# Fitting a minibinder to 3-hydroxyacyl-thioester dehydratase Z

The surface this minibinder covers on 3-hydroxyacyl-thioester dehydratase Z is a patchwork. Helical turns lead into a glycine-proline loop, hydrophobic side chains gather nearby, and a strand bearing lysine and arginine runs into another proline-containing loop.

Target sequence: MSQQPRVFASPDELRAAVGEQLGWTDWLEIDQKRIDAFAEATGDHQWIHVDPERAAEGPFGTTIAHGFLTLSLIPSLTPQLFRVEGVRMGVNYGVNKVRFPAPVPVGSRLRATAVVAELTEAGGGLQLVTRVTIEREGGDKPVCVAETVARFYL

Starting binder, 66 residues: MTKKVGKYEYIIDGIRIVIDKFENEKGDIHLIVELYDDDDPEYPFARYMIEINNETGEAKVSPLFF

Predicted complex (target, then binder):
């Protein structure tokens, strides 16, 4: 069921793949234990995330994951989609636009897809912009859309 | 057991306002209000929750951050 990650033997192979969708990750279930751990790590203890009794009576009918939790999954998900070889170093340079269009109720299963959006020369190396979409099983809208920015040095 | 019981849309001074209404078993109402401008019509620039207690009629408005 799971796909093999796409391997780019060099950054030049990435350039040829601009605009190409890189497949889908496996599904990942988001449970309350994970949400609680993220709340502890970040200090974001809003009741919509960590108070199941109150959340059951709230608009979502259950707790929901933090939007930033879904964004933070990306580094663990994208290795299922692709990796880049032939570089001395890769750096998480940041993110551009990020949106959280729909909530993630506890117990949801998530998966990600990505598109190679842009490869440019920057800062003495190469800059990769990847457009990542995370969807929820059974959902109508993505739960996270993000442009991630990596830099590679040869 | 909270259920979505309504959806409303308004345009006021170029702002598109989308309201989803929910009701829980106690009869309390929760509104999720999303505001859109022309800059990004697919994603709201603001979200709010309005919690309305059925027994007291009191309303609380807060920003909603996922």
């Amino acid at each position: 069921m799971s796909q093999q990650p796409r391997v780019f033997a060099s950054p030049d192979e990435l350039r040829a793949a601009v605009g190409e969708q890189l497949g889908w990750t496996d599904w990942l279930e988001i449970d309350q234990k994970r949400i609680d751990a993220f709340a502890e790590a970040t200090g974001d203890h809003q009741w919509i995330h960590v108070d199941p009794e109150r959340a059951a009576e709230g608009p979502f009918g259950t707790t929901i994951a933090h939007g930033f939790l879904t964004l933070s999954l990306i580094p663990s998900l994208t290795p299922q989609l692709f990796r880049v070889e032939g570089v001395r170093m890769g750096v998480n340079y940041g993110v551009n636009k990020v949106r959280f269009p729909a909530p993630v109720p506890v117990g949801s299963r998530l998966r990600a897809t990505a598109v190679v959006a842009e490869l440019t020369e920057a800062g003495g190396g190469l800059q990769l912009v990847t457009r990542v979409t995370i969807e929820r099983e059974g959902g109508d809208k993505p739960v996270c859309v993000a442009e991630t920015v990596a830099r590679f040095y040869l | 057991m909270t259920k979505k019981v309504g959806k409303y849309e308004y345009i006021i001074d170029g702002i598109r306002i989308v309201i989803d209404k929910f009701e829980n078993e106690k009869g309390d109402i929760h509104l999720i209000v999303e505001l859109y401008d022309d800059d990004d019509p697919e994603y709201p620039f603001a979200r709010y929750m309005i919690e309305i207690n059925n027994e007291t009629g009191e309303a609380k408005v807060s920003p909603l951050f996922f």

All structures and binding outcomes here are computed predictions, with no measured affinities behind them. Each variant is made from, and compared with, the best design so far, called the incumbent.

## The basic strand and charged contacts

What happens with Tyr43→Gln and Arg47→Leu? The binder's Tyr43, in a loop, rests against target Lys97, Arg99 and Pro101. Its Arg47, on strand 4, hydrogen-bonds to the backbone of target Phe100 and Pro101.

Result: Predicted binding is greatly reduced, and no reliable pose emerges. Losing aromatic packing and hydrogen bonds together may be the cause, but their shares cannot be separated.

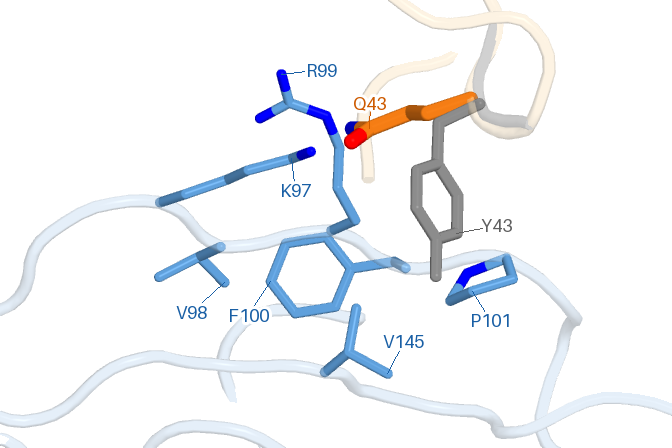
Binder Tyr43→Gln, overlaid on the earlier design's pose, with the old side chain gray, the new one orange and target residues including Lys97, Arg99 and Pro101 blue. Here and below, any dashes link polar atoms that lie close in one sampled model; a bond that most other predictions lack is treated as absent in the text.

What does Arg47→Met do alone, at the binder position that hydrogen-bonds to target Phe100 and Pro101?

Result: It reduces predicted binding. Methionine finds no lasting contact, and binder Ile32 loses touch with target Phe60. Methionine is long and flexible but cannot donate hydrogen bonds, which suggests that arginine's polar tip matters here.

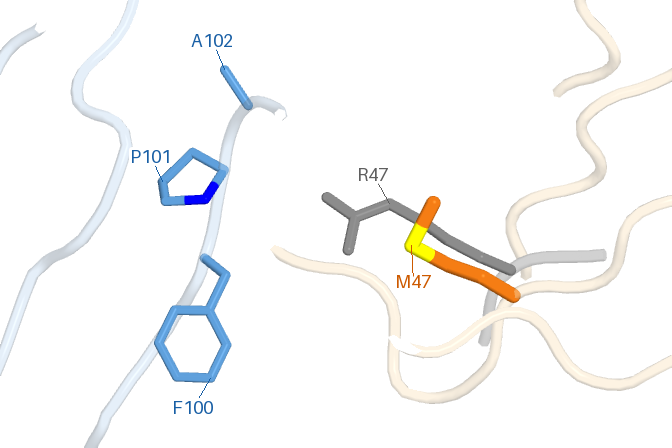
Binder Arg47→Met beside target Phe100, Pro101 and Ala102.

Binder Glu51, also on strand 4, forms a salt bridge with target Arg54. How does Glu51→Thr fare?

Result: Predicted binding is essentially unchanged, and the incumbent stays. The bridge disappears, but binder Lys60 also ceases to sit near the like-charged target Arg54. Lost attraction and relieved repulsion may roughly cancel.

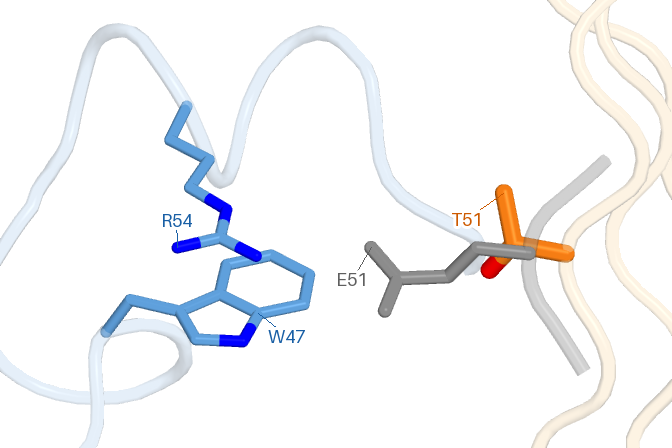
Binder Glu51→Thr with target Trp47 and Arg54.

What about Asp40→Leu with Lys60→Arg? The binder's loop residue Asp40 pairs with target Lys97 and Arg99, while its Lys60, on strand 5, lies near target Arg54.

Result: Predicted binding is sharply reduced. Leucine lies against the same basic residues without balancing their charge, and the new arginine remains near target Arg54. Binder Asp39 picks up a salt bridge to target Lys97, and binder Tyr43 reaches target Pro142. Losing the acid at position 40 is a plausible cause, though neither change is isolated.

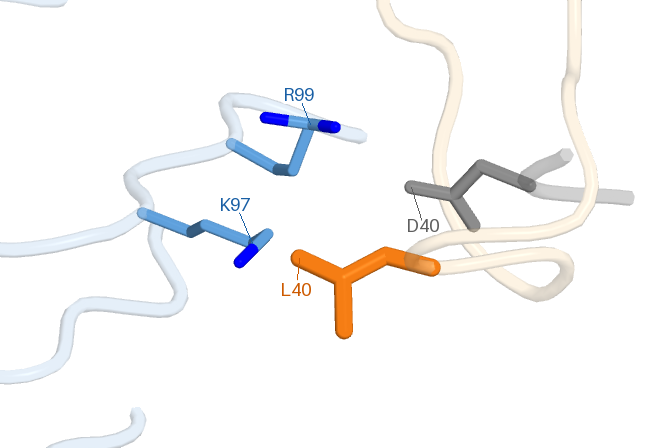
Binder Asp40→Leu facing target Lys97 and Arg99.

## The glycine-proline loop and its surroundings

On binder strand 3, His30 sits against target Gly58 and Pro59. What follows from His30→Val?

Result: The change reduces predicted binding. Valine reaches only Pro59. Nearby, binder Thr2 trades packing against target Pro59 for a hydrogen bond to the backbone of target Glu57, which loses its hydrogen bond from binder Asn24 and its packing with binder Lys26. The smaller side chain probably supports this loop less well.

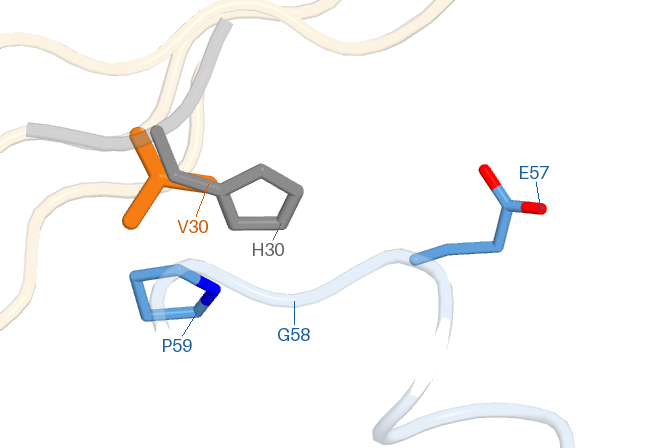
Binder His30→Val beside target Glu57, Gly58 and Pro59.

How do the loop changes Pro44→Val and Phe65→Tyr play out? Binder Pro44 has no persistent target contact, and binder Phe65 only grazes target Gln46, Ile48 and His49.

Result: Predicted binding is reduced. The new residues behave much like the old, so their own contacts do not explain it. Elsewhere, binder Lys26 and Ile32 lose packing against target Glu57 and Phe60, respectively, and binder Asp40 loses its bridge to target Arg99. Removing a rigid proline may loosen the binder's loop.

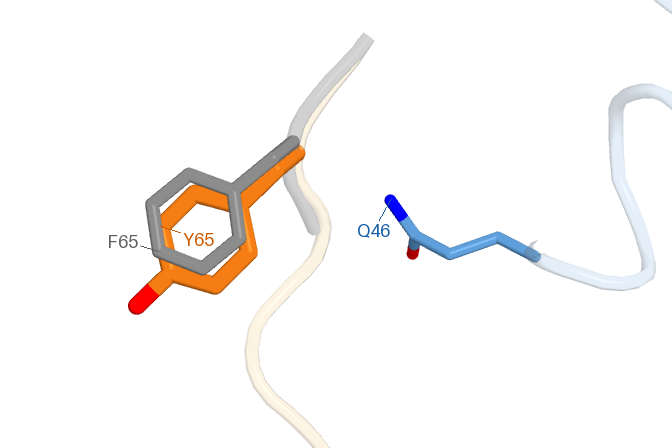
Binder Phe65→Tyr near target Gln46.

Binder Ile32, on strand 3, touches target Pro59 and Phe60, while binder Arg47 bonds to the backbone of target Phe100 and Pro101. What comes of Ile32→Lys with Arg47→Pro?

Result: Predicted binding is much reduced, and the binder cannot be placed with confidence. Lysine brings charge to a nonpolar contact, and proline both removes hydrogen-bond donors and tends to disrupt strands. Either could be responsible.

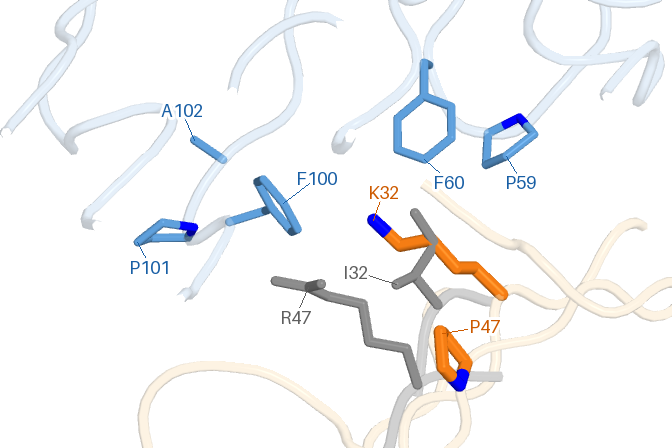
Binder Ile32→Lys and Arg47→Pro with target Pro59, Phe60, Phe100, Pro101 and Ala102.

## The acidic loop and the chain ends

Binder Asp40 forms salt bridges with target Lys97 and Arg99. What is the effect of Asp40→Glu?

Result: Predicted binding is improved, and this variant becomes the incumbent. The partners stay the same, so the contacts alone show no reason. Glutamate's extra methylene may let the charges meet at a more comfortable distance.

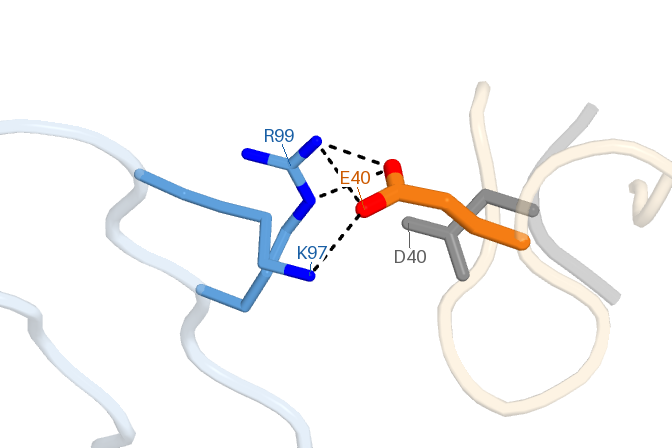
Binder Asp40→Glu facing target Lys97 and Arg99.

What do Thr2→Phe and Phe66→Leu do together? Binder Thr2, on strand 1, hydrogen-bonds to the backbone of target Ala56 and Gly58 and lies against Gly58 and Pro59. The binder's terminal Phe66 nestles among target Phe60, Ile64, Ala102 and Pro103, sharing a backbone hydrogen bond with Gly67.

Result: They greatly reduce predicted binding, leaving no dependable pose. Losing threonine's hydroxyl, adding bulk in its place or removing the terminal ring could each contribute.

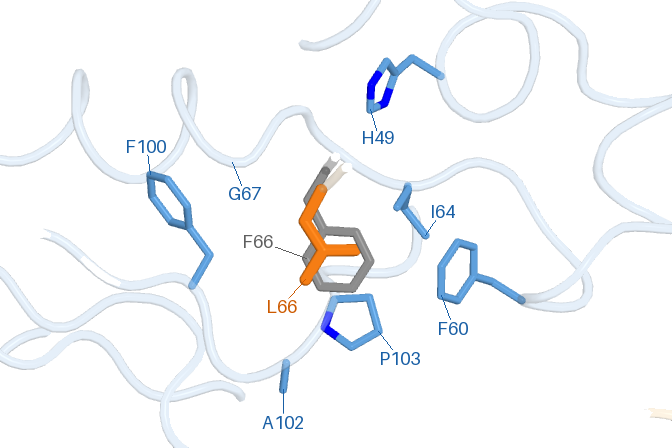
Binder Phe66→Leu amid target residues including Phe60, Ile64, Ala102 and Pro103.

How does Thr2→Ile with Lys26→Arg compare? Binder Thr2 bonds to target Ala56 and Gly58, and the binder's loop residue Lys26 both leans on target Glu57 and pairs with its charge.

Result: Predicted binding is strongly reduced. Isoleucine touches target Glu57 and Gly58 without threonine's hydrogen bonds, and arginine keeps only the salt bridge. Hydrogen bonds from binder Asn24 to target Glu57 and from binder Phe65 to target Gln46 also vanish. Both replacements tried at position 2 lack a hydroxyl, a possible common cause, though neither comes alone.

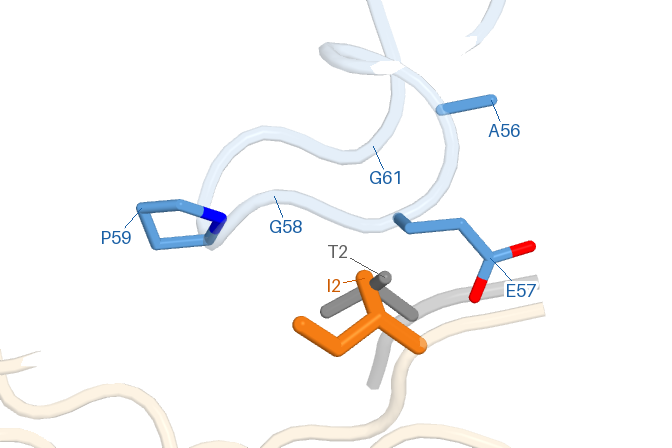
Binder Thr2→Ile along target Ala56, Glu57, Gly58 and Pro59.

Binder Phe22, on strand 2, covers target Pro59, and binder Leu64, in the tail, brushes target Ile48 and Phe60. Where do Phe22→Leu and Leu64→Met lead?

Result: Predicted binding is heavily reduced, with no trustworthy pose to inspect. Aromatic rings stack well against proline, so the loss of Phe22 is a reasonable suspect, although the methionine may also matter.

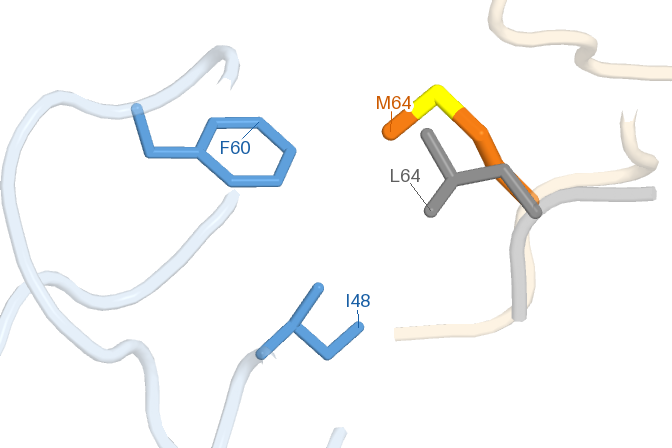
Binder Leu64→Met near target Ile48 and Phe60.

What about Glu40→Lys with Phe65→Val? Binder Glu40 pairs with target Lys97 and Arg99, and the backbone of binder Phe65 hydrogen-bonds to target Gln46.

Result: This pair reduces predicted binding. Valine preserves the backbone bond, but lysine has no stable partner. Reversing the charge opposite a basic patch seems the likelier cause.

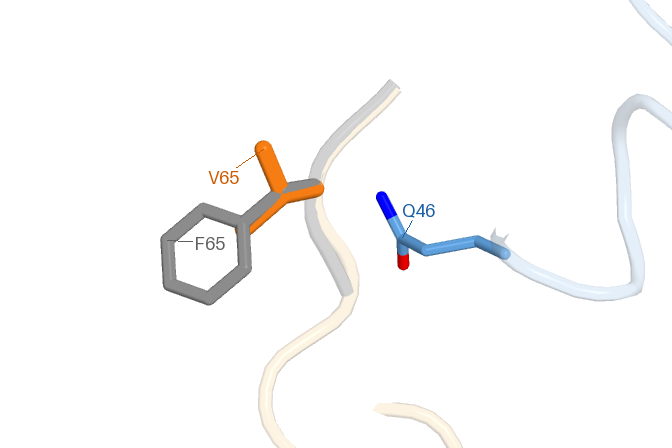
Binder Phe65→Val beside target Gln46.

## Around target Glu57

The binder's loop residue Glu25 makes no consistent target contact, and its His30 touches only target Pro59 in the incumbent. What happens with Glu25→Thr and His30→Tyr?

Result: Predicted binding is improved, and both changes are carried forward. Threonine fits against target Glu57 and hydrogen-bonds to it, while tyrosine spans target Gly58 and Pro59. Binder Lys26 gives up its salt bridge to that glutamate. The broader ring, the new hydrogen bonds and the removal of an acid near another acid may all help.

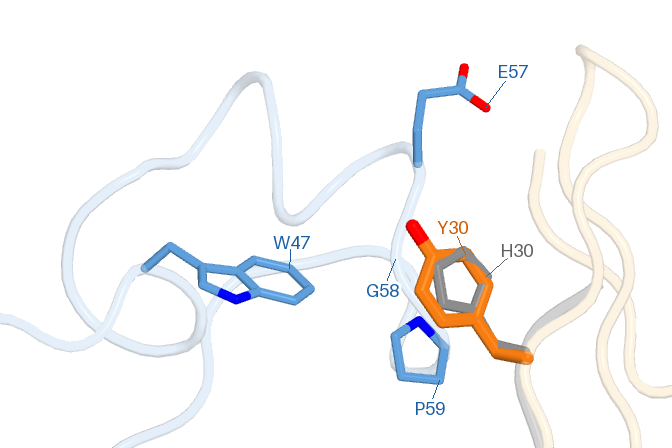
Binder His30→Tyr with target Trp47, Glu57, Gly58 and Pro59.

Neither Met1 at the binder's tip nor Glu9 on its first strand holds a steady contact with the target. How do Met1→Gly and Glu9→Ile fare?

Result: Together they improve predicted binding, giving a new incumbent. Glycine's backbone hydrogen-bonds to target Ala56 and Glu57, and binder Tyr30 now also reaches target Trp47. Glycine's flexibility may let the chain end settle against the target. Isoleucine makes no lasting contact, but suits strands and could help by steadying the fold.

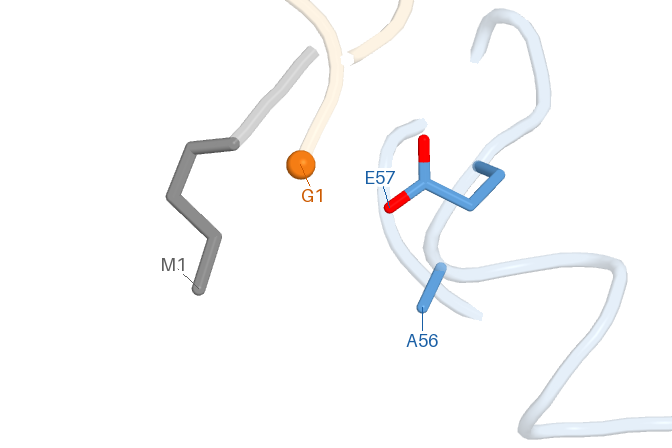
Binder Met1→Gly beside target Ala56 and Glu57.

## The aromatic contacts

What follows from Phe65→His and Phe66→Thr? Binder Phe65 bonds through its backbone to target Gln46, and binder Phe66 occupies the patch of target Phe60, Ile64, Ala102 and Pro103.

Result: Predicted binding is greatly reduced. Threonine touches only Phe60 and Ile64 of that patch, histidine merely skims the surface, and the hydrogen bonds to target Gln46 and Gly67 are gone. Binder Glu40, Glu51 and Leu64 gain some packing, while binder Thr25 loses some. A small polar residue probably covers the hydrophobic patch poorly, though the histidine may share the blame.

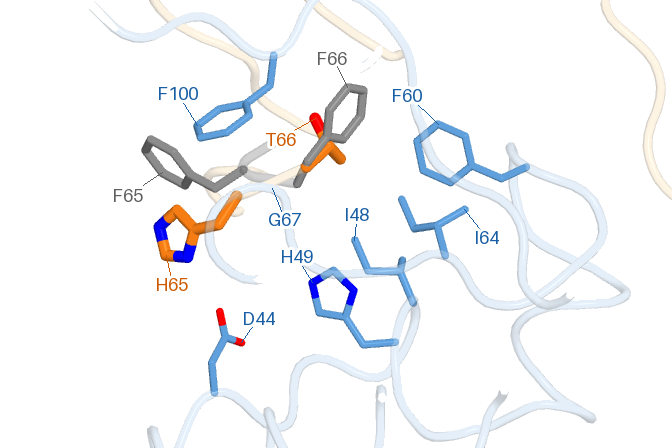
Binder Phe65→His and Phe66→Thr among target residues including His49, Phe60, Ile64 and Gly67.

Binder Tyr43 now rests on target Arg99 and Pro101, and binder Phe66 on that same hydrophobic patch. What do Tyr43→Trp and Phe66→Ile bring?

Result: Predicted binding is reduced. Tryptophan keeps tyrosine's partners and adds target Val145. Isoleucine retains the bond to target Gly67 and touches Ile64 and Phe100, but loses Phe60, Ala102 and Pro103. This suggests that position 66 needs phenylalanine's shape as well as its hydrophobicity, although tryptophan's own effect is unknown.

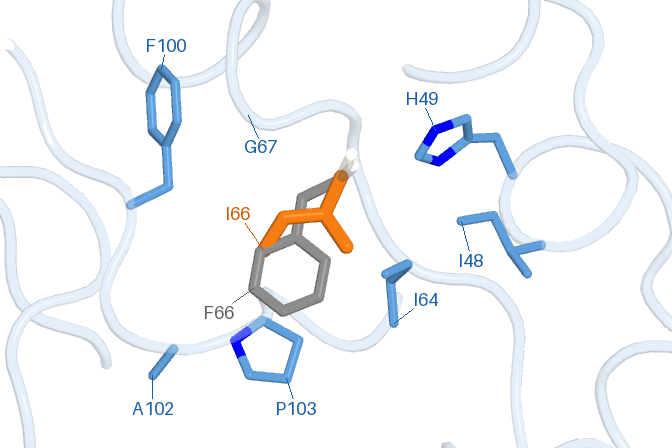
Binder Phe66→Ile with target residues including Ile64, Gly67, Phe100, Ala102 and Pro103.

How does Tyr30→Leu with Tyr43→Asp compare? Binder Tyr30 lies across target Trp47, Gly58 and Pro59, and binder Tyr43 against target Arg99 and Pro101.

Result: Predicted binding is sharply reduced. Leucine no longer reaches target Trp47. Aspartate forms salt bridges with target Lys97 and Arg99 but leaves Pro101. Among other shifts, binder Glu40 loses its bridge to target Arg99, binder Phe65 loses its bond to target Gln46, and binder Lys60 sits near target Arg54 again. The new acid may compete with the existing one, while the missing rings cost packing.

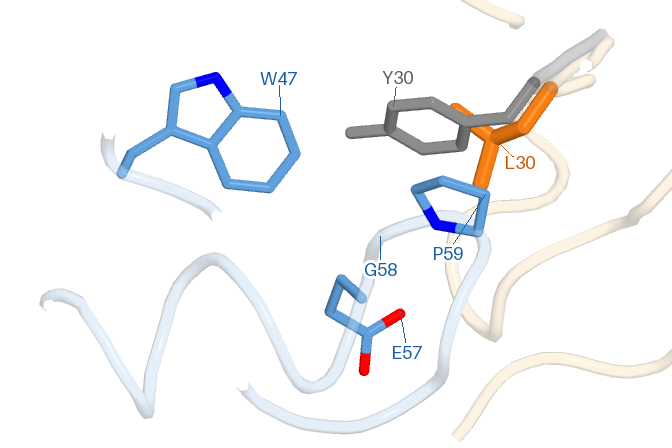
Binder Tyr30→Leu beside target Trp47, Glu57, Gly58 and Pro59.

## The whole interface

The best design carries Met1→Gly, Glu9→Ile, Glu25→Thr, His30→Tyr and Asp40→Glu. Its predicted binding is greatly improved over the start, and its interface is modelled with confidence.

Final sequence: GTKKVGKYIYIIDGIRIVIDKFENTKGDIYLIVELYDDDEPEYPFARYMIEINNETGEAKVSPLFF

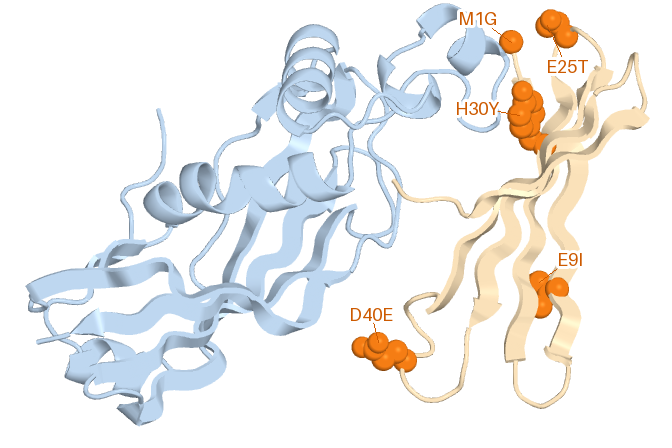
The final complex, with the target pale blue, the binder pale orange and side chains that differ from the start shown as orange spheres.

Around the target's glycine-proline loop, the predictions favor aromatic rings at binder positions 22 and 30, alongside the binder's nonpolar Ile32 and Met49. They also favor small or polar residues that hydrogen-bond to the target's Ala56 to Gly58 stretch, as binder Gly1, Thr2, Asn24 and Thr25 do.

Along the basic strand and the loop after it, the favored binder has glutamate at 40, tyrosine at 43 and arginine at 47, the last donating hydrogen bonds to the target backbone. Phenylalanine at binder position 66 covers the hydrophobic patch, whereas the salt bridge from binder Glu51 appears dispensable.

Single changes support the importance of binder positions 30, 40 and 47; the other preferences rest on paired changes or modelled contacts alone. On that evidence, the predictions favor avoiding smaller, non-aromatic residues at 22, 30, 43 and 66, nonpolar replacements at 2 and 47, and a neutral or positive side chain at 40.